Target sequence: MSDLTLSPDEIAAITGYRSSTRQLNQLHARGFVRAYIGPRGVVLERAHYEAVCRGEYDKRPERKAANLDFLRVGRSVA

Starting nanobody sequence: QVQLQESGGGLVQAGGSLRLSCKASGIDISDHLMTWYRQAPGKERELVALISTGGAIYTVDSVKGRFTISRDNVQNTVYLEMNNLKPEDTAVYYCNARGLFSPPEYWGQGTQVTVSS

Backbone model:
């Protein structure tokens, strides 16, 4: 689990803050759109961090066609 | 029920301007990361700009200085002011909201922006 996400020490080092709110605000401002606050503080996926650092930004998550079709059908009928 | 409704798209000449709006219902945008994405035909979706819950703004280099994201927490609406539009800005523009504490994510249906040369 921790190998998939950056450690609290890594988050503090890259943001320069200890406050989860300030950490998250800075991460979002740098394009880390997938960062959020979990039970143990800010969660940032290592793959996402690396992709943003290479200039590869997060893309719209591909939703399964069945899930999207289900939602559209329900909304259309209503 | 959460809905994000984009508006303000259309056909515009190169060098022109448009202002996109994303009106939210069912969530409070002040508690969400609000992001504009775009997707041109045959291309992968790309981030354009975002505004964090703390008001911090990120804009990708290709539109920096031309596009401005803002929000109105009273109207529960996020805006994308697009100036000096170029044909390469032609895309469907999508509004996205992400919560702070979990990855629930909401998308609008998109609004078409077409920039003619």

The target is a DUF4224 domain-containing protein from Comamonadaceae, and the binder is a 117-residue nanobody. Residues are numbered sequentially along each chain, not by an antibody scheme. All structures and binding effects described here are computed predictions, and none has been measured.

The site has a helical part, which includes target Leu24, Asn25, His28, Ala29 and Arg30, and an adjoining loop running from Gly31 to Ile37. The nanobody's CDR2 lies along the helix. Its Ser52 and the backbone of Gly54 hydrogen-bond to target Asn25, Leu50 and Ser52 rest on His28, Ala56 meets Ala29, and Tyr58 covers Ala29 through Gly31 while hydrogen-bonding to target Tyr57. From CDR1, Leu33 sits against target His28 and Val33.

In CDR3, binder Leu100 touches target Leu24 and pairs its backbone with that of Ile37, on which binder Phe101 also leans. Binder Arg98 forms a salt bridge with target Asp58 but lies near the like charge of Arg34. In the framework, Leu47 contacts target Val33 and Tyr57, Glu44 pairs with target Lys59, and Arg45 is close to target Arg60. Each variant is made from the best design so far, called the parent, and is compared with it.

The first variant changes glycine 54 to leucine in CDR2 and leucine 100 to isoleucine in CDR3. It is predicted to bind far more tightly. Position 54 trades its backbone hydrogen bond to target Asn25 for side-chain packing on the same residue, while Ile100 keeps both the contact with target Leu24 and the backbone bond to Ile37. The nanobody shifts, and its Ser52 comes away from target His28. Added nonpolar surface at 54 and a backbone stiffened by branching at 100 could each help, but this pair does not separate them. Both mutations enter the parent.

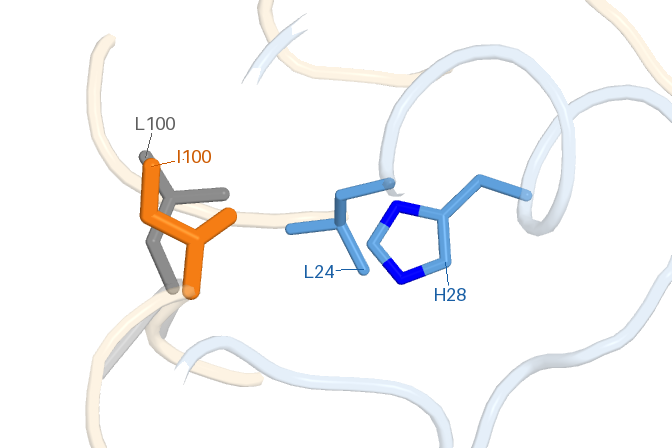
Leucine 100 to isoleucine beside target Leu24 and His28, with the old side chain in gray, the new one in orange and target residues in blue. Throughout, dashed lines are the polar contacts of just the one model drawn; a bond that most other predictions lack is treated as absent in the text.

Next, threonine 35 to methionine in CDR1 is combined with serine 52 to tyrosine in CDR2. Computed binding goes down sharply. In the parent, Thr35 only grazes target Val33, and Ser52 hydrogen-bonds to target Asn25. The variant cannot be placed reliably on the target, so there are no new contacts to read. Both replacements are larger, and a tyrosine hydroxyl probably reaches too far to stand in for that of serine.

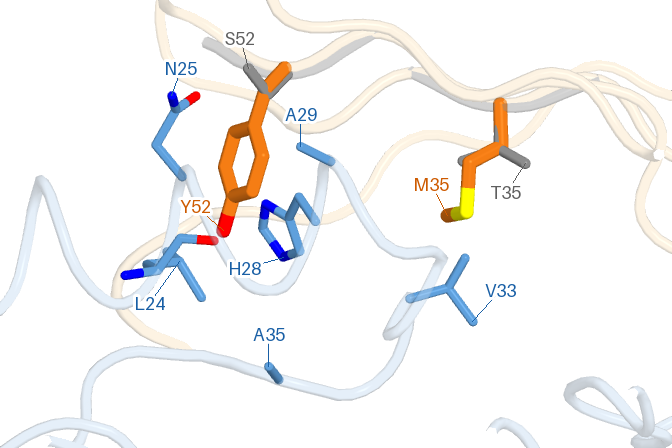
Serine 52 to tyrosine and threonine 35 to methionine, overlaid near target Asn25, His28 and Val33.

Changing leucine 33 to isoleucine, alone in CDR1, is predicted to be highly damaging. Leu33 fits against target His28 and Val33, whereas the isoleucine version finds no convincing binding mode. The two side chains are isomers with similar hydrophobicity, so shape is the likely issue. Isoleucine branches right next to the backbone, and leucine's more distant fork may be what reaches both target residues.

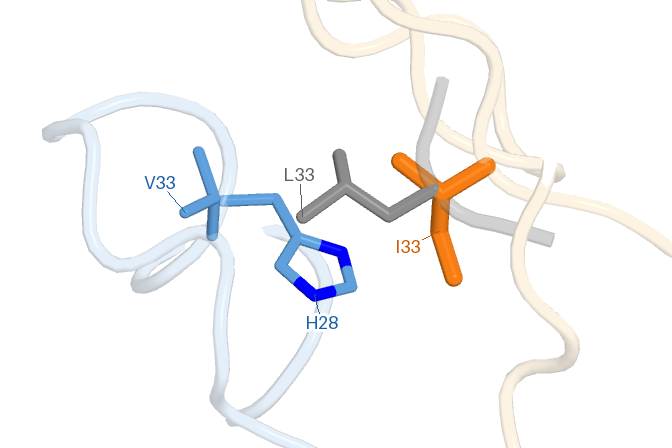
Leucine 33 to isoleucine, with target His28 and Val33.

With serine 52 to leucine as its only mutation, the nanobody is predicted to bind much more weakly. Leucine has no hydroxyl to continue serine's hydrogen bond to target Asn25, and the modelled complex becomes uncertain. Together with the tyrosine variant, this suggests that position 52 needs to be small, polar or both.

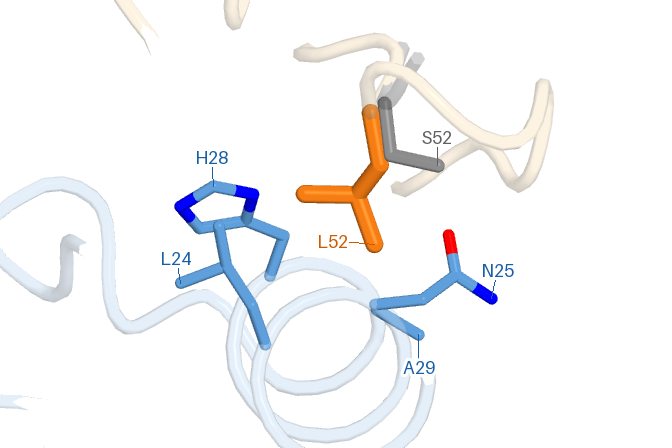
Serine 52 to leucine, superimposed beside target Leu24, Asn25, His28 and Ala29.

Leucine 50 to serine in CDR2, together with phenylalanine 101 to histidine in CDR3, is computed to be favorable. Leu50 lies against target His28 and Gly31 in the parent, while Ser50 only brushes His28 and Val33. His101 takes over phenylalanine's contact with target Ile37. The binder repositions, and its Ser52 regains contact with target His28. A smaller residue at 50 may let CDR2 settle better on the helix, although the more polar ring at 101 could also contribute. This variant becomes the parent.

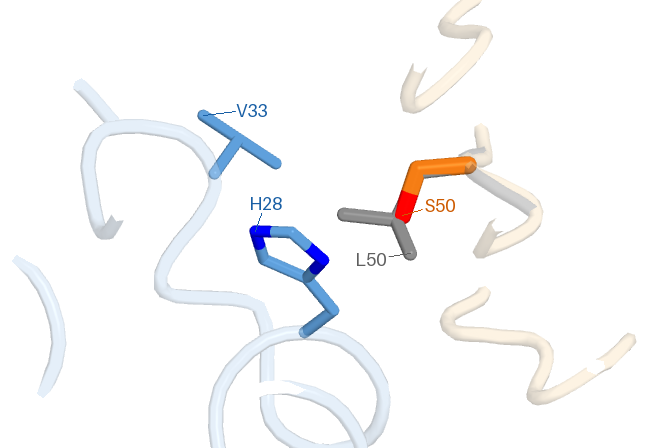
Leucine 50 to serine near target His28 and Val33, with the earlier binder overlaid on the new pose.

Pairing leucine 33 to tyrosine with serine 50 to tryptophan is computed to be strongly unfavorable. Both positions face target His28 and Val33, Leu33 closely and Ser50 lightly, and no dependable complex emerges after the change. Two large aromatic rings aimed at the same patch probably overfill it.

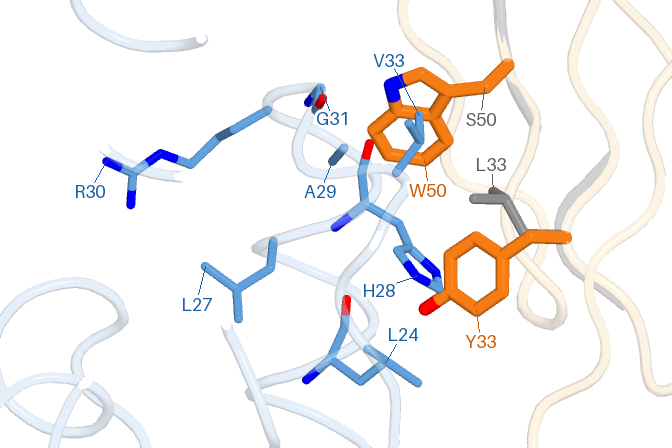
Leucine 33 to tyrosine and serine 50 to tryptophan, overlaid near target His28, Gly31 and Val33.

A variant carrying alanine 56 to isoleucine in CDR2 and histidine 101 to valine in CDR3 is predicted to bind far worse. The parent sets Ala56 against target Ala29 and His101 against target Ile37, but the variant's placement is unresolved. Two facing alanines allow a close approach that isoleucine might block, though the loss of the ring at 101 may matter as well.

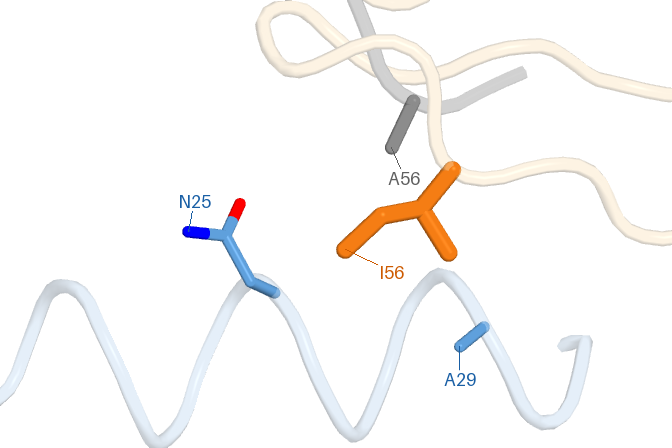
Alanine 56 to isoleucine, with target Asn25 and Ala29.

When leucine 54 to glycine is joined by arginine 98 to glutamine in CDR3, computed binding falls steeply. Glycine removes the side chain that rests on target Asn25. Glutamine removes a positive charge near target Arg34, which sounds helpful, but Arg98 also packs against that residue. The variant has no trustworthy bound structure, and any relief of repulsion appears to be outweighed by what is lost at one or both positions.

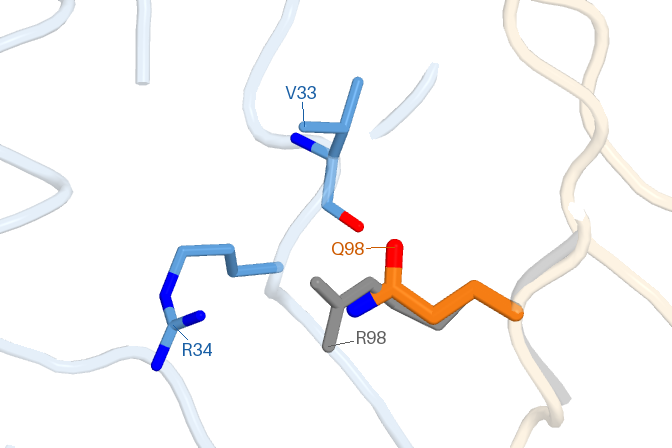
Arginine 98 to glutamine, superimposed beside target Val33 and Arg34.

Two CDR3 mutations, glycine 99 to isoleucine and histidine 101 to methionine, are together predicted to be very damaging. In the parent, Gly99 skims target Tyr36 and His101 touches target Ile37; afterwards the prediction settles on no clear arrangement. These positions flank binder Ile100, so a bulky branched residue at 99 could disturb its backbone pairing with the target, although methionine may share the blame.

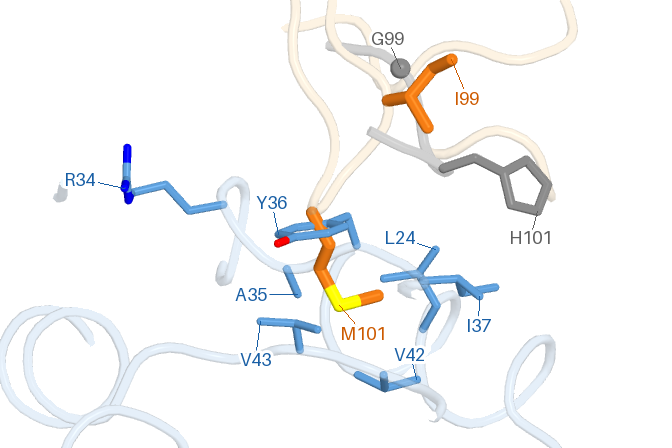
Glycine 99 to isoleucine and histidine 101 to methionine, overlaid near target Leu24, Tyr36 and Ile37.

Tyrosine 58 to serine in CDR2, with isoleucine 100 to tryptophan in CDR3, gives a nanobody predicted to bind much more weakly. Tyr58 spans target Ala29, Arg30 and Gly31, a surface that serine is probably too short to cover. Tryptophan, meanwhile, may not fit where Ile100 meets target Leu24. With no reliable model of the variant bound, either explanation remains open.

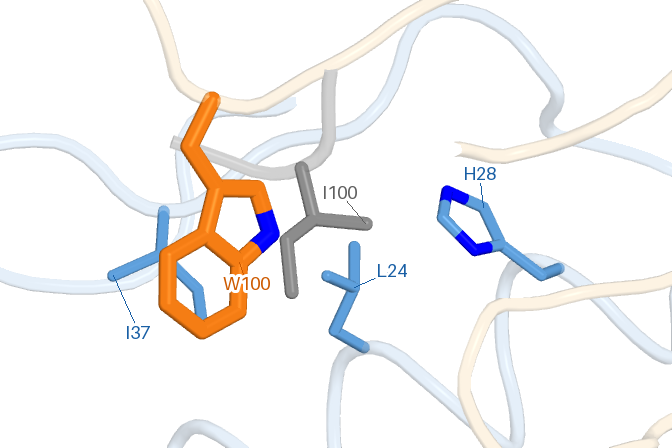
Isoleucine 100 to tryptophan, superimposed among target Leu24, His28 and Ile37.

The combination of serine 52 to valine and isoleucine 100 to leucine is computed to be highly unfavorable. The parent's Ser52 hydrogen-bonds to target Asn25 and touches His28, and its Ile100 engages Leu24 and Ile37, while the variant's contacts cannot be assigned. Valine is fairly small but lacks a hydroxyl, which fits a need for the hydrogen bond at 52. The simultaneous reversal at 100 prevents a firm conclusion.

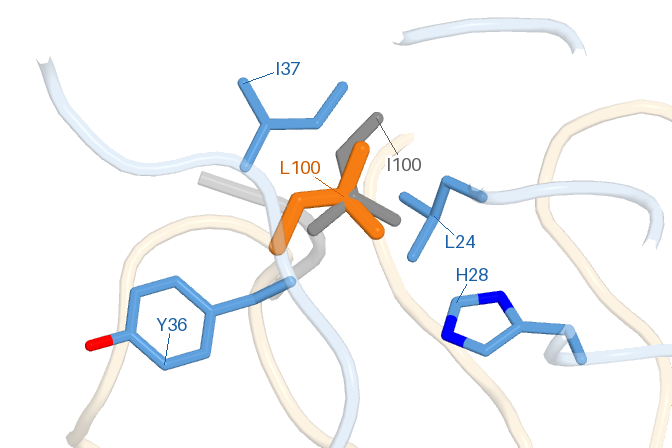
Isoleucine 100 to leucine, overlaid near target Leu24, His28, Tyr36 and Ile37.

With tyrosine 58 to histidine and glycine 99 to serine, computed binding goes up. His58 covers target Ala29, Arg30 and Gly31 as tyrosine does, and Ser99, like glycine, scarcely reaches target Tyr36. As the binder moves, Ser52 loses its packing on target His28 and His101 loses its packing on Ile37, so the contacts do not explain the gain. A compact polar ring may suit the end of the helix, or serine may restrain CDR3 without much bulk. Both mutations are carried forward.

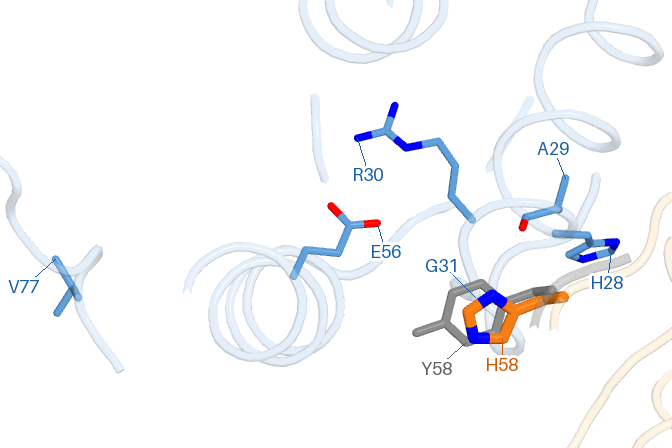
Tyrosine 58 to histidine, with target residues including Ala29, Arg30 and Gly31.

Leucine 33 to valine plus histidine 58 to methionine yields a variant predicted to bind far worse. It has no well-defined position on the target. Valine is shorter than the leucine that reaches target His28 and Val33, and it branches early, as isoleucine does. Methionine replaces the flat ring over target Ala29 through Gly31 with a flexible chain. The earlier single mutation at 33 makes valine a plausible cause, without clearing methionine.

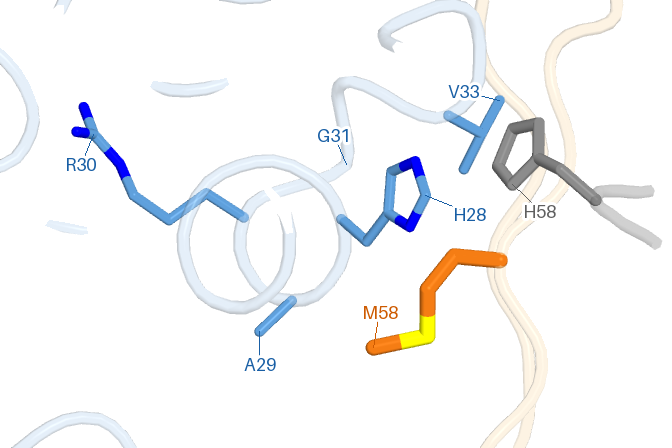
Histidine 58 to methionine beside target His28, Ala29, Arg30 and Gly31.

The single CDR3 mutation proline 104 to alanine is predicted to be advantageous. Neither residue makes a persistent contact with the target, yet the nanobody adjusts its position and Ser52 again rests on target His28. The effect is presumably indirect: proline's ring restricts the backbone, and releasing it may let the loop sit more comfortably. Ala104 joins the parent.

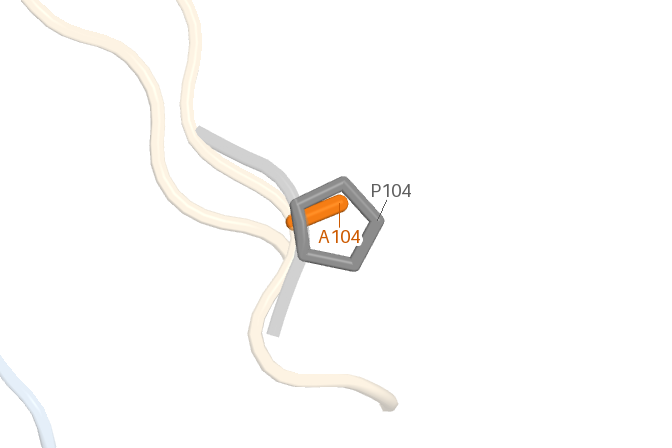
Proline 104 to alanine, with the earlier binder overlaid on the new pose and no target residue near enough to draw.

Isoleucine 100 to leucine is now made alone, and computed binding goes down by a wide margin. The binder shifts, but leucine still touches target Leu24 and keeps the backbone hydrogen bond to Ile37, so the contacts offer no explanation. Isoleucine's early branch may favor the extended backbone used in that pairing. This variant isolates a predicted preference for isoleucine and suggests that it contributed to the first variant's gain.

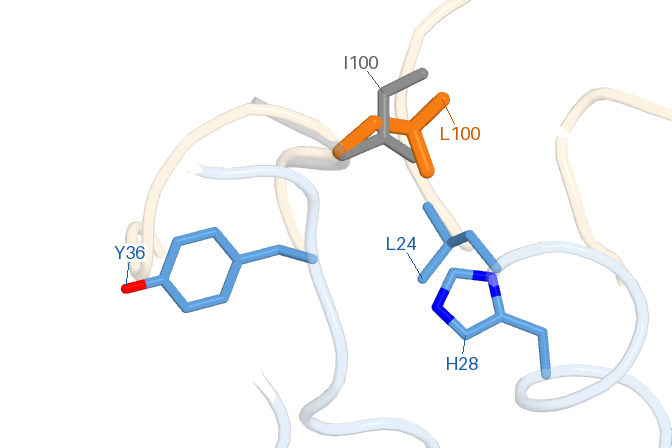
Isoleucine 100 to leucine near target Leu24, His28 and Tyr36, with the earlier binder overlaid on the new pose.

Further along CDR3, serine 102 to tyrosine with proline 103 to leucine is predicted to be severely damaging. In the parent, Ser102 lightly touches target Tyr36 and Ile37, and Pro103 lies against Tyr36. The variant gives no credible complex. Proline often packs well on aromatic rings while fixing a loop's shape, so leucine may forfeit both benefits, or the new tyrosine may crowd the target.

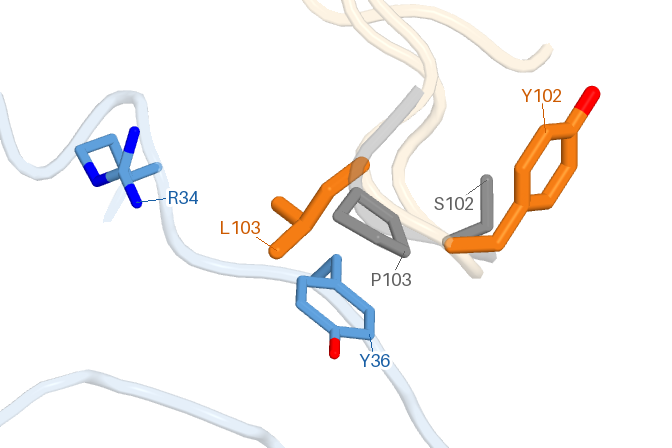
Serine 102 to tyrosine and proline 103 to leucine, superimposed beside target Arg34 and Tyr36.

After changing isoleucine 57 to tyrosine in CDR2, the nanobody is predicted to bind much more weakly. Either side chain makes only glancing contact with target Ala29, but the binder moves and neighboring Ala56 loses its packing on that residue. Ile57 may therefore help to position CDR2 despite having little direct role at the interface.

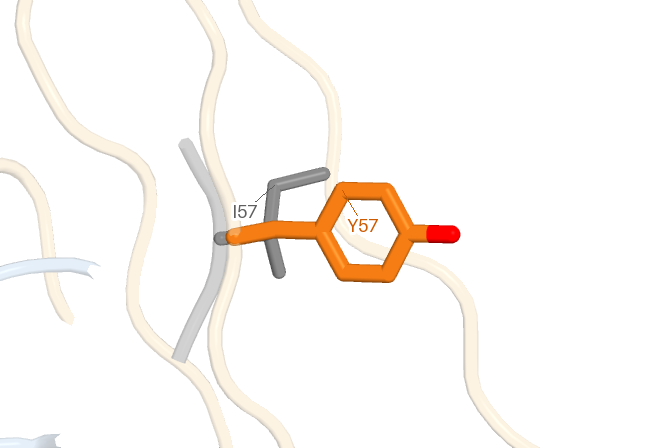
Isoleucine 57 to tyrosine, with no target residue close enough to be shown.

Leucine 54 to glutamine, combined with proline 103 to methionine, is computed to be very unfavorable. The parent rests Leu54 on target Asn25 and Pro103 on target Tyr36, while the variant's binding geometry is uncertain. Glutamine could in principle hydrogen-bond to asparagine, but no such benefit is evident. Both positions have also changed in earlier unfavorable pairs, which hints at the value of their packing without isolating either.

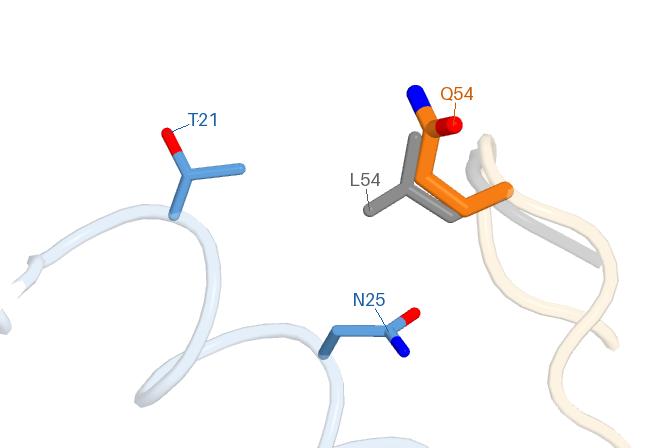
Leucine 54 to glutamine, overlaid near target Thr21 and Asn25.

A variant with histidine 58 to glutamine and arginine 98 to glutamine is predicted to bind much worse. In the current parent, His58 covers target Ala29 through Gly31 and hydrogen-bonds to the Ala29 backbone. Gln58 gives this up for a hydrogen bond to target Tyr57. Gln98 removes the like-charge pairing with target Arg34 but also the packing, barely reaching Val33 and Arg34. The binder shifts, and Ser52 leaves target His28. The lost contacts seem to cost more than the new bond and the charge relief return.

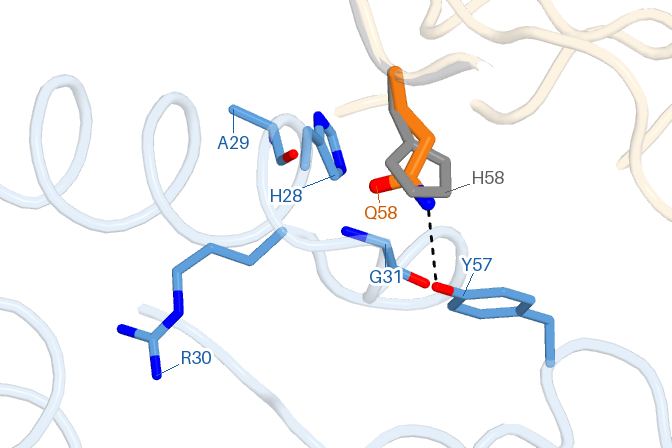
Histidine 58 to glutamine near target Ala29, Arg30, Gly31 and Tyr57, with the earlier binder overlaid on the new pose.

The best design overall is the parent that acquired proline 104 to alanine. It also carries leucine 50 to serine, glycine 54 to leucine, tyrosine 58 to histidine, glycine 99 to serine, leucine 100 to isoleucine and phenylalanine 101 to histidine. It is predicted to bind far more tightly than the starting nanobody, and its interface is modelled with confidence.

Final sequence: QVQLQESGGGLVQAGGSLRLSCKASGIDISDHLMTWYRQAPGKERELVASISTLGAIHTVDSVKGRFTISRDNVQNTVYLEMNNLKPEDTAVYYCNARSIHSPAEYWGQGTQVTVSS

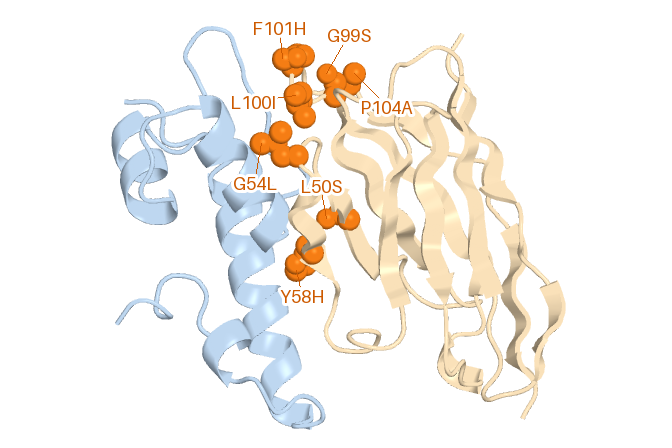
The whole final complex, with the target in pale blue, the binder in pale orange and the side chains that differ from the start as orange spheres.

Along the target's helix, the predictions favor a close fit from modestly sized side chains. The binder's Leu33 sits on target His28 and Val33, and the small, polar Ser52 hydrogen-bonds to Asn25 while touching His28. Single mutations support both choices. Paired mutations, which are less decisive, favor leucine at 54 against Asn25, alanine at 56 against Ala29, a small residue at 50, and a histidine ring at 58 over Ala29 through Gly31.

Along the target's loop, the predictions favor isoleucine at binder position 100, with its backbone paired to Ile37 and its side chain reaching Leu24 on the helix. Binder Pro103 on Tyr36, Leu47 on Val33 and Arg98 on Arg34 complete the interface, the last despite its charge. Positions with little or no contact matter too, with isoleucine preferred to tyrosine at 57 and alanine to proline at 104.

The predictions argue against bulky or nonpolar replacements at 52 and, more tentatively, against added bulk at 33, 50, 56 and 99 or loss of the rings at 58 and 103. They also warn against treating leucine and isoleucine as interchangeable, since computed binding to this target strongly favors leucine at 33 and isoleucine at 100.